Tuning a nanobody against a Serratia antibiotic biosynthesis monooxygenase

The target was an antibiotic biosynthesis monooxygenase from Serratia: MFIAIYQFSVKPGHEHAFRQAWLALTQGIYLQRGSLGSRLHRDMGGQFIGYAQWPSRVAWESAGDIQLDERYRQARERMRATLLADKTLFEMEVTDDYLQIRPFD

The starting binder was this nanobody, numbered sequentially along its chain: EVQLVESGGGLVQPGGSLRLSCAASGFTLSDGWNSWVRQAPGKGLEWIGRIDEDGTTLYNPSLKSLVTISRDNSKNTLYLQMNSLRAEDTATYYCATRKSLSFVSDGFAYWGQGTTVTVSS

A model of the two together, with the target as the first chain:
């Protein structure tokens, strides 16, 4: 299992719009691009940190080959409009897993 | 048109070294991520590593001691140096390029046709 960690620098005052767009986009990535799910965090400095699970590194690197439905592409554009920057902080393979994983409804 | 052409493959003895090249045209390699990937006969794709826009390298931990990725920006060429080759390293080796991935990125990868490395005595 592969893990990507993202950092998002959000334009001041755009935090609500950012979170709504992120939620919509991550659903499309899960449903259509084969993501295993994601989580959004805010660190002590106020930056947003995204955690994403993928079946493999190749699946993550190849996800862009699958075009998202228009509603998810629109969410991506709304998300981009809220950002000063985004980048991938970490790319990791899971070696040992003691978390309890439950399906979402 | 983006083209990536791998070269430098061939037959090599166990314990030997080989340097693969990937010449790019229609795209500036330092504008994105440049990767090496291999496929052994009857196996899936194995990621070897990549070099980023600023020259930072990242390697598959199982191959890190055996490989070195470099880029010559003036020749728009990516390299893979492989050392201490074993029969298990027999594969077709591909280079690939793309814009750096982020949560909001939508860039496609471009792939070369591959170059075959055979390690045998």
């Amino acid at each position: 299992m592969f893990i990507a960690i993202y950092q998002f620098s959000v334009k001041p005052g755009h935090e609500h719009a950012f979170r709504q767009a992120w939620l919509a986009l991550t659903q499309g990535i899960y449903l259509q691009r084969g993501s295993l799910g994601s989580r959004l965090h805010r660190d002590m400095g106020g930056q947003f940190i995204g955690y994403a699970q993928w079946p493999s590194r190749v699946a993550w690197e190849s996800a862009g080959d699958i075009q998202l439905d228009e509603r998810y592409r629109q969410a991506r554009e709304r998300m981009r409009a809220t950002l000063l920057a985004d980048k991938t902080l970490f790319e990791m393979e899971v070696t040992d897993d003691y978390l309890q994983i439950r399906p979402f409804d | 048109e983006v083209q990536l052409v791998e070269s430098g493959g061939g037959l090599v003895q166990p314990g030997g070294s080989l340097r693969l090249s990937c010449a790019a045209s229609g795209f500036t390699l330092s504008d994105g991520w440049n990767s090496w990937v291999r496929q052994a006969p009857g196996k899936g794709l194995e990621w070897i590593g990549r070099i980023d826009e600023d020259g930072t390298t990242l390697y598959n931990p199982s191959l890190k001691s055996l490989v070195t990725i470099s880029r010559d920006n003036s020749k728009n060429t990516l390299y893979l140096q492989m050392n201490s080759l074993r029969a298990e390293d027999t594969a077709t080796y591909y280079c690939a390029t793309r814009k750096s991935l982020s949560f909001v990125s939508d860039g496609f990868a471009y792939w070369g046709q591959g170059t075959t490395v055979t390690v045998s005595s």

No experiments stand behind these structures or binding outcomes; all are computed predictions.

Round 1 made Arg50→Ile + Phe103→Leu in the binder, and the predicted complex appeared less stable than with the starting design, which remained the baseline. Arg50, in the CDR2 loop, had formed a salt bridge with target Glu91. Phe103, in CDR3, had nestled among the target's Tyr6, Phe8, Trp22, Leu25, Ile29 and Met79, a largely hydrophobic pocket. The variant could not be placed reliably on the target, and either substitution could have been responsible.

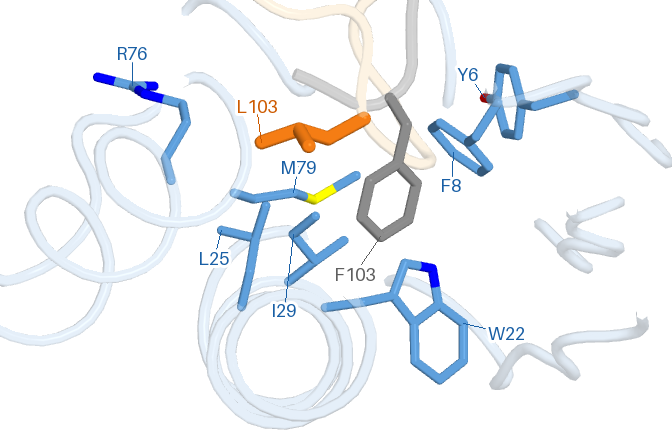
Phe103→Leu near target Tyr6, Phe8, Trp22 and Met79, with the old side chain in gray, the new one in orange and target residues in blue. Here and below, any dashes link polar atoms that lie close in one sampled model; the text counts only contacts that most of the models share.

Round 2 tried Arg50→Ser alone, and predicted binding went down. Serine is short and neutral, so it cannot replace the salt bridge to target Glu91, and no dependable pose emerged. The arginine sat near the target's like-charged Arg57, but its favorable interactions apparently outweighed that repulsion. Arg50 stayed.

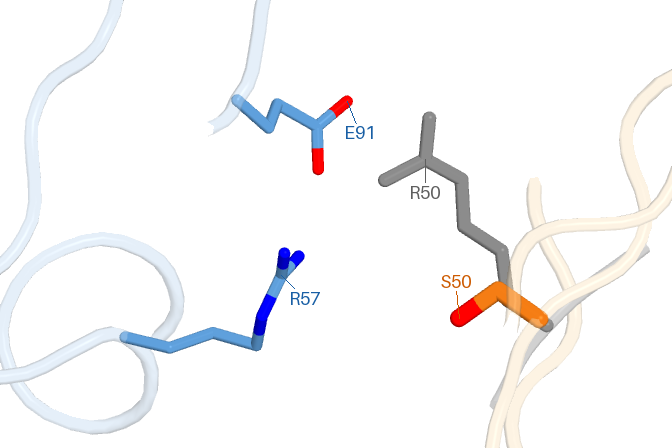
Arg50→Ser overlaid on the baseline pose, beside target Arg57 and Glu91.

With Phe103→Lys in round 3, the binder was predicted to hold the target less tightly. Its position on the target became uncertain, and the substitution was dropped. Lysine would bring a charge into the hydrophobic pocket that the phenyl ring had occupied. Burying a charge without a partner is costly, which probably contributed to the loss.

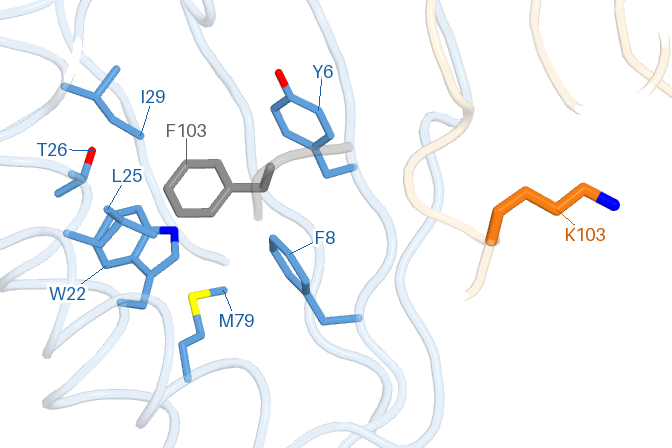
Phe103→Lys overlaid on the baseline pose, among target Phe8, Trp22, Leu25, Ile29 and Met79.

In round 4, Phe108→Lys raised predicted binding. This CDR3 position rested against target Asp65 both before and after the change. No new salt bridge appeared, but a flexible, positive side chain plausibly suits an acidic neighbor better than an aromatic ring does. The same swap had opposite effects at positions 103 and 108, a reminder to read each residue's surroundings. Lys108 joined the baseline.

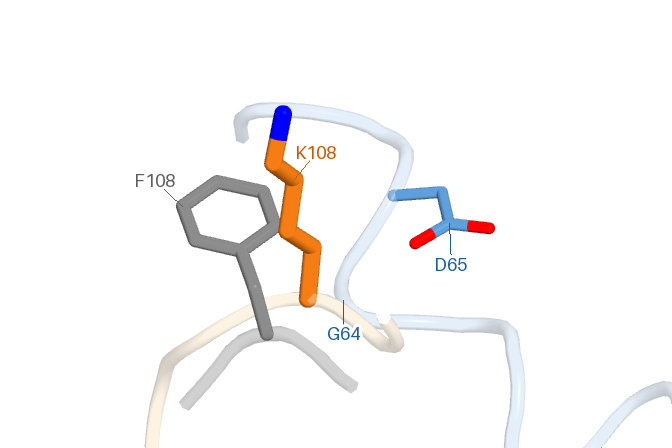
Phe108→Lys beside target Gly64 and Asp65.

Carrying Phe103→Val + Val104→Tyr in round 5, the modelled complex appeared far less stable than the baseline. Next to the pocket-filling Phe103, the binder's Val104 had touched target Met79, Arg80, Leu83 and Asp86, and both residues had made backbone hydrogen bonds to the target. The variant had no trustworthy pose and was set aside. Valine may have underfilled the pocket, or tyrosine may have crowded the adjoining surface, but the two effects could not be separated.

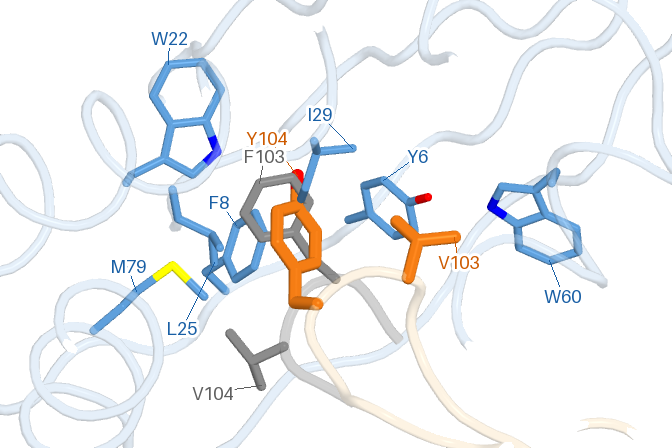
Phe103→Val + Val104→Tyr with target residues including Tyr6, Trp22, Trp60 and Met79.

Round 6 brought Ala109→Gly in CDR3, and predicted binding went up. Both residues made the same backbone hydrogen bond to target Asp65, so the differences lay elsewhere. The binder's Ser35 and Trp111 gained hydrogen bonds to target Glu61 and Asp65, respectively, and its Trp47 settled against Glu61. In exchange, binder Ser102 and Val104 gave up some contact with target Asp86 and Leu83. Removing the methyl group may have let the binder sit more comfortably along the helix bearing Glu61 and Asp65. Gly109 was carried forward.

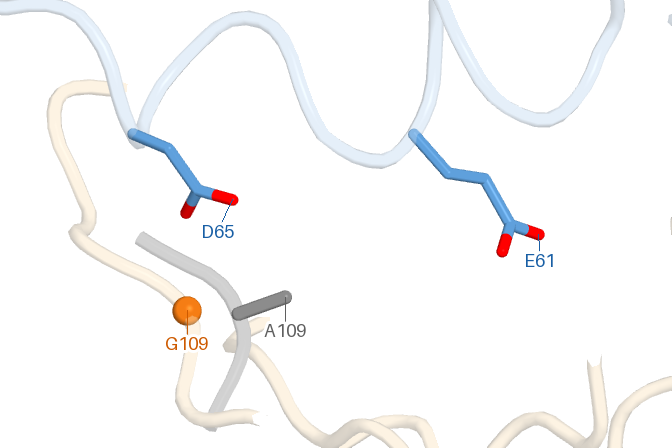
Ala109→Gly near target Glu61 and Asp65.

With Arg98→Thr in round 7, the binder was predicted to grip the target far less tightly. Arg98, in CDR3, had lain against target Glu61 and donated a hydrogen bond to its backbone. Threonine can also donate a hydrogen bond, but its short, branched side chain probably could not span the gap. No convincing pose was found, and Arg98 was retained.

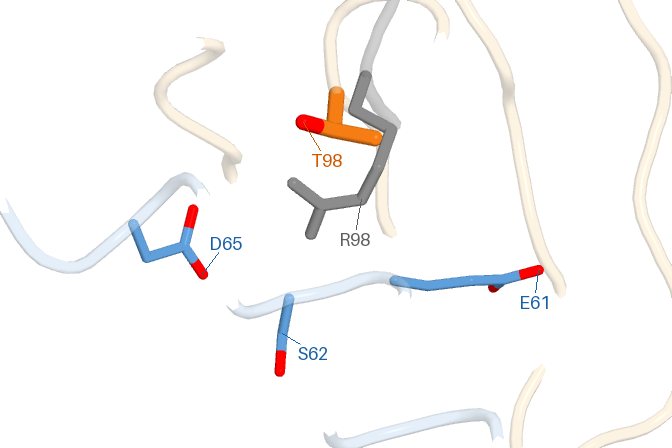
Arg98→Thr near target Glu61, Ser62 and Asp65.

In round 8, Arg50→Asn sharply lowered predicted binding. In the baseline, Arg50 now formed salt bridges with both Glu61 and Glu91 of the target, whereas the variant could not be positioned with confidence. Together with the serine result, this suggested that polarity alone is insufficient here and that the two carboxylates favor a long, positive side chain. The baseline was unchanged.

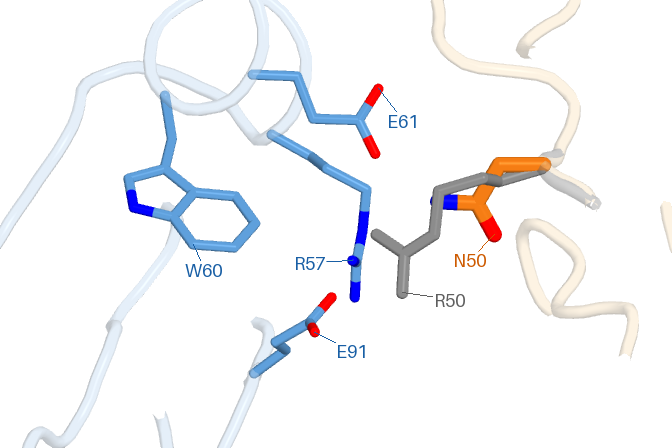
Arg50→Asn overlaid on the baseline pose, with target Arg57, Trp60, Glu61 and Glu91.

Carrying Arg98→His in round 9, the predicted complex appeared about as stable as the baseline. Histidine preserved both the contact with target Glu61 and the hydrogen bond to its backbone, and it also touched Ser62. Elsewhere, binder Val104 regained contact with target Leu83. Since histidine is mostly neutral, reaching that backbone seemed to matter more than carrying a charge. With no clear gain, the baseline kept Arg98.

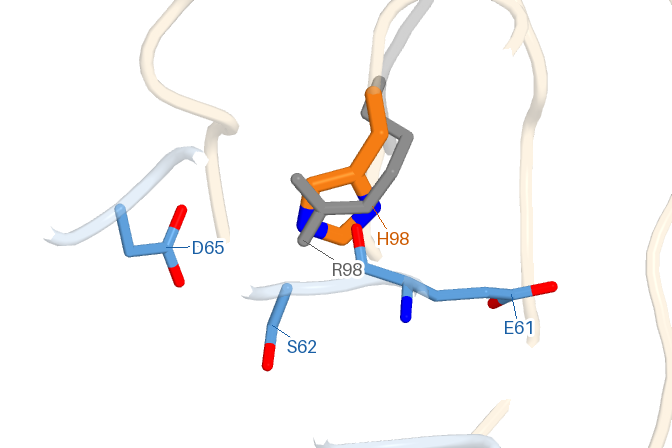
Arg98→His near target Glu61, Ser62 and Asp65.

Round 10 tested Ser102→Tyr, and predicted binding went down steeply. The small hydroxyl-bearing side chain of this CDR3 serine had hydrogen-bonded to target Asp86. Tyrosine holds its hydroxyl at the far end of a bulky ring, which likely misplaced the group or crowded the site. The variant yielded no reliable pose and was discarded.

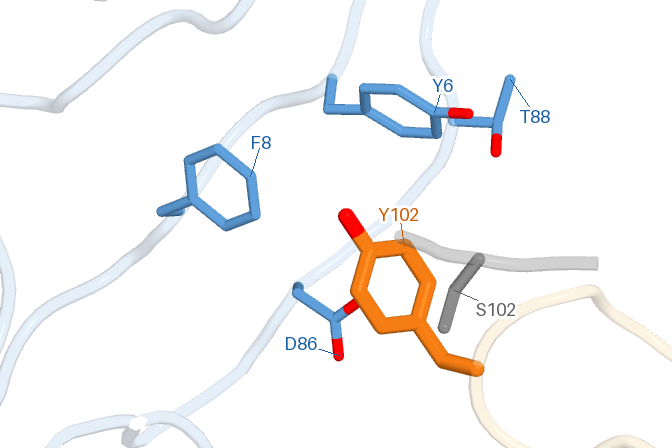
Ser102→Tyr overlaid on the baseline pose, with target Tyr6, Phe8, Asp86 and Thr88.

With Arg98→Ser + Val104→Gln in round 11, the binder was expected to bind far less tightly. Its placement was uncertain, and neither substitution was kept. Serine, like threonine, may have been too short to reach the backbone of target Glu61. Glutamine put a longer, polar group where valine had met target Met79 and Arg80. The change at position 98 might account for the whole loss, so this round said little about position 104 alone.

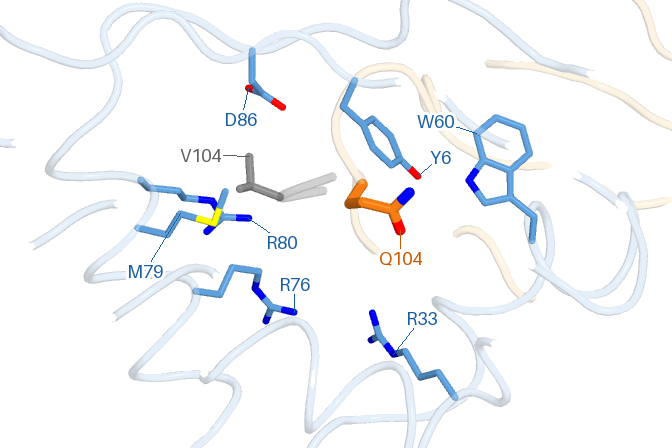
Val104→Gln overlaid on the baseline pose, near target Arg76, Met79, Arg80 and Asp86.

In round 12, Gly107→Tyr kept predicted binding roughly steady. This CDR3 glycine only grazed target Gly64, and the much larger tyrosine did no more. Binder Leu101 lost a backbone hydrogen bond to target Thr88, and Phe103 lost touch with target Thr26, at no evident overall cost. The position seemed to have room for a ring but little use for one, and Gly107 stayed.

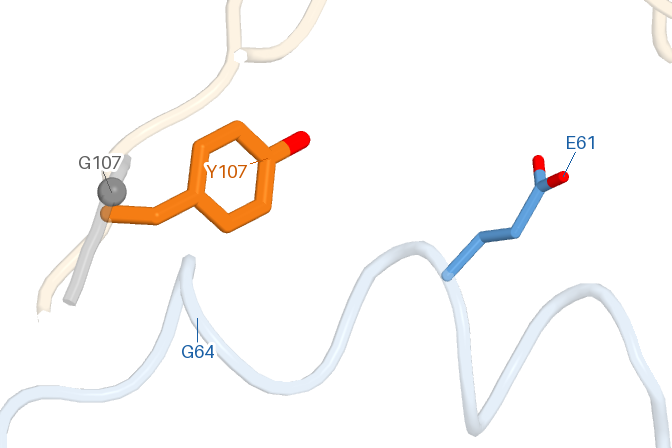
Gly107→Tyr near target Glu61 and Gly64.

Carrying Lys108→Asp in round 13, the modelled complex appeared less stable than the baseline. Lysine had been only brushing target Gly64 and Asp65, and aspartate made no lasting contact at all. Contacts from binder Val37 to target Val58 and from binder Asp106 to target Arg76 also disappeared. Repulsion from Asp65 is a reasonable explanation, since charges act without close packing, and it fits lysine's earlier advantage over phenylalanine. Lys108 remained.

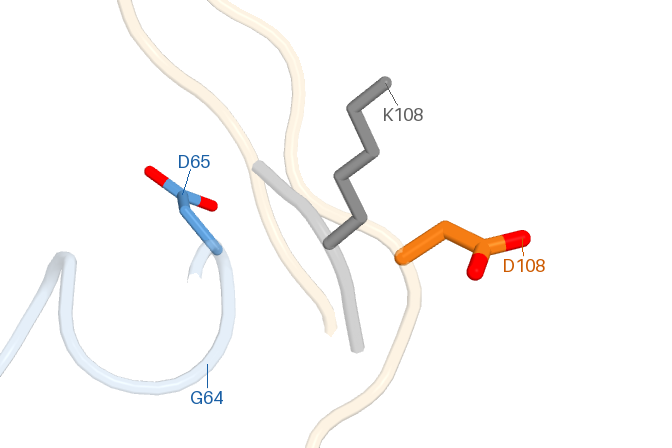
Lys108→Asp beside target Gly64 and Asp65.

Round 14 combined Asp52→Asn + Glu53→Asp in CDR2, and predicted binding went up. Neither position consistently touched the target before or after. Farther away, binder Val104 traded its side-chain contact with target Arg80 for one with Leu83, and Phe103 lost contact with target Thr26. These shifts did not explain the gain. The pair removed one negative charge, which might have helped, but neither substitution could be credited alone. Both entered the baseline.

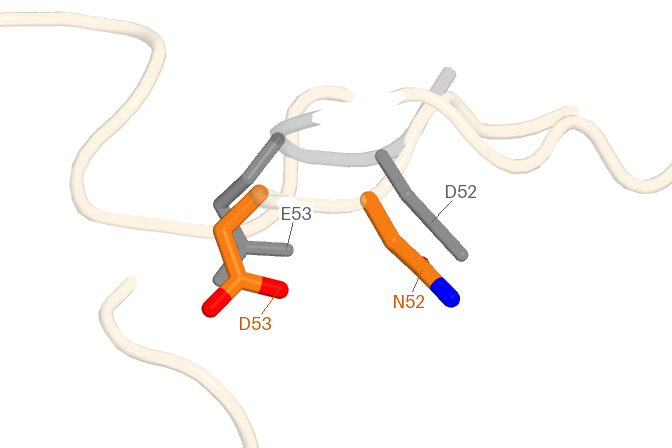
Asp52→Asn + Glu53→Asp, with no target residue near enough to be drawn.

With Gly109→Asn in round 15, the binder was predicted to bind far less tightly. Asparagine kept the backbone hydrogen bond to target Asp65 and even added a bond to the backbone of Glu61. However, binder Arg98 lost a salt bridge it had by then formed with Asp65, while binder Val37 and Leu101 lost contact with target Val58 and Glu61, respectively. Glycine had now outperformed both alanine and asparagine, suggesting that a side chain here disturbs the surrounding fit. Gly109 was kept.

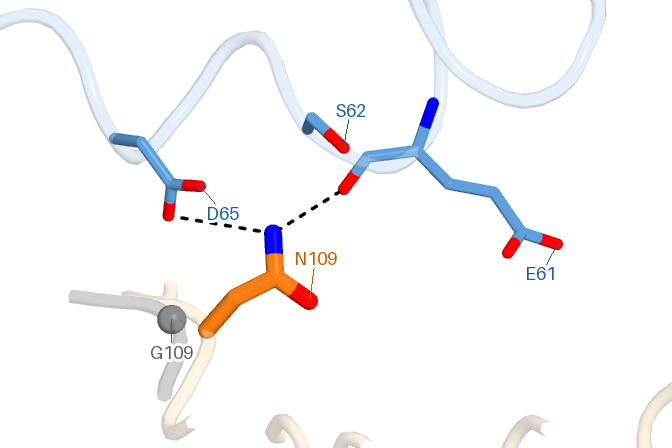
Gly109→Asn near target Glu61, Ser62 and Asp65.

In round 16, Trp33→Tyr in the binder's CDR1 raised predicted binding. Tryptophan had leaned on target Trp60, whereas tyrosine made no persistent target contact. Binder Val104 recovered its packing against target Arg80, and binder Asp106 exchanged a salt bridge with target Arg33 for a backbone hydrogen bond to it. Phe103 lost a backbone hydrogen bond to target Asp86. The smaller ring may have allowed CDR3 to adjust, though this mixed set of changes offered no clear cause. Tyr33 became part of the baseline.

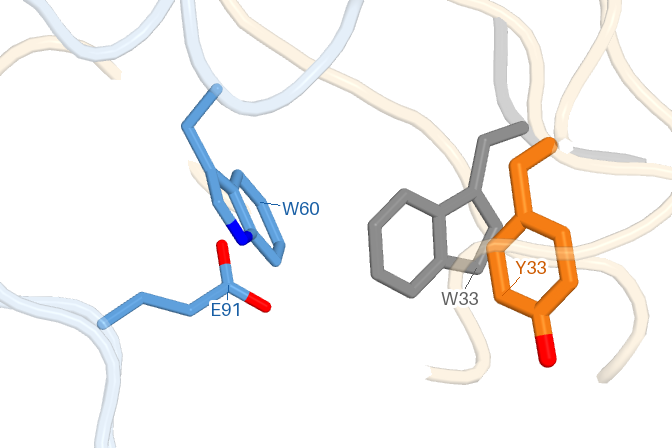
Trp33→Tyr with target Trp60 and Glu91.

Carrying Phe103→Met in round 17, the predicted complex appeared about as stable as the baseline. Methionine reached target Phe8, Trp22, Leu25, Ile29 and Met79 but missed Tyr6, and binder Asp106 lost its backbone hydrogen bond to target Arg33. A long, flexible hydrophobic side chain could apparently stand in for the aromatic ring. It brought no advantage, so Phe103 stayed.

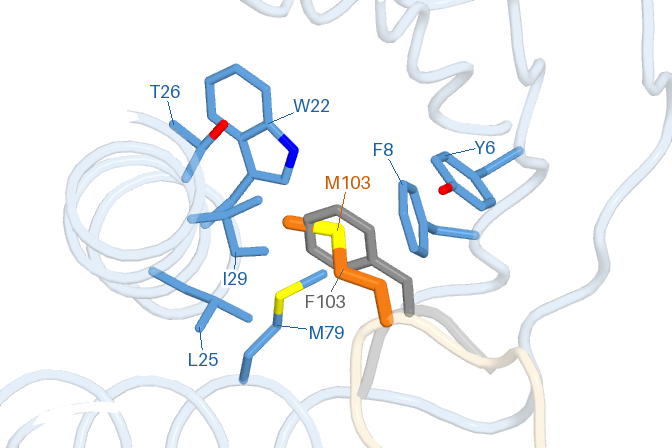
Phe103→Met among target Tyr6, Phe8, Trp22, Leu25, Ile29 and Met79.

The best design overall was the baseline from round 16, carrying Trp33→Tyr + Asp52→Asn + Glu53→Asp + Phe108→Lys + Ala109→Gly. It was predicted to bind far better than the start, and its interface was modelled with confidence.

Its sequence was: EVQLVESGGGLVQPGGSLRLSCAASGFTLSDGYNSWVRQAPGKGLEWIGRINDDGTTLYNPSLKSLVTISRDNSKNTLYLQMNSLRAEDTATYYCATRKSLSFVSDGKGYWGQGTTVTVSS

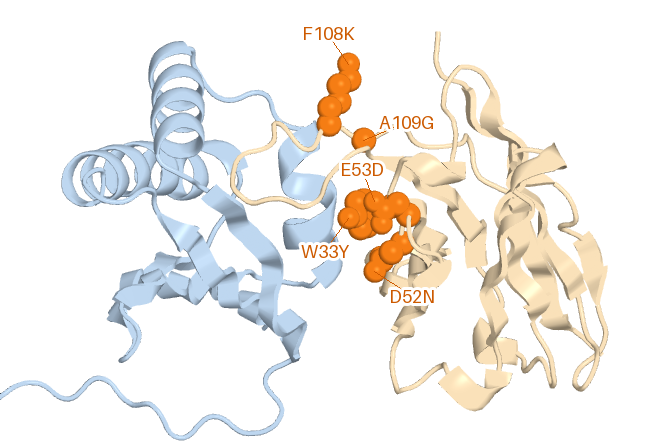
The whole final complex, with the target in pale blue, the binder in pale orange and side chains that differ from the start as orange spheres.

For this target, the predictions favor a binder that fills the pocket around the target's Phe8, Trp22 and Met79 with a sizeable hydrophobic residue at position 103, either phenylalanine or methionine. On one side, a small Ser102 supplies a hydrogen bond to target Asp86. On the other, Val104 covers target Met79, Arg80 and Leu83, although it was never varied alone.

The predictions also favor a polar network around the target's Glu61, Asp65 and Glu91. In the binder, that means arginine at 50 to bridge the glutamates, a hydrogen-bond donor with enough reach at 98, such as arginine or histidine, lysine at 108 and glycine at 109, supported by Ser35, Trp47 and Trp111. Tyr33 and the pairing of Asn52 with Asp53 were preferred for reasons the contacts left unclear. The changes to avoid are a charge at 103, short neutral residues at 50 or 98, a bulky ring at 102, an acid at 108 and added bulk at 109, even when it offers an extra hydrogen bond.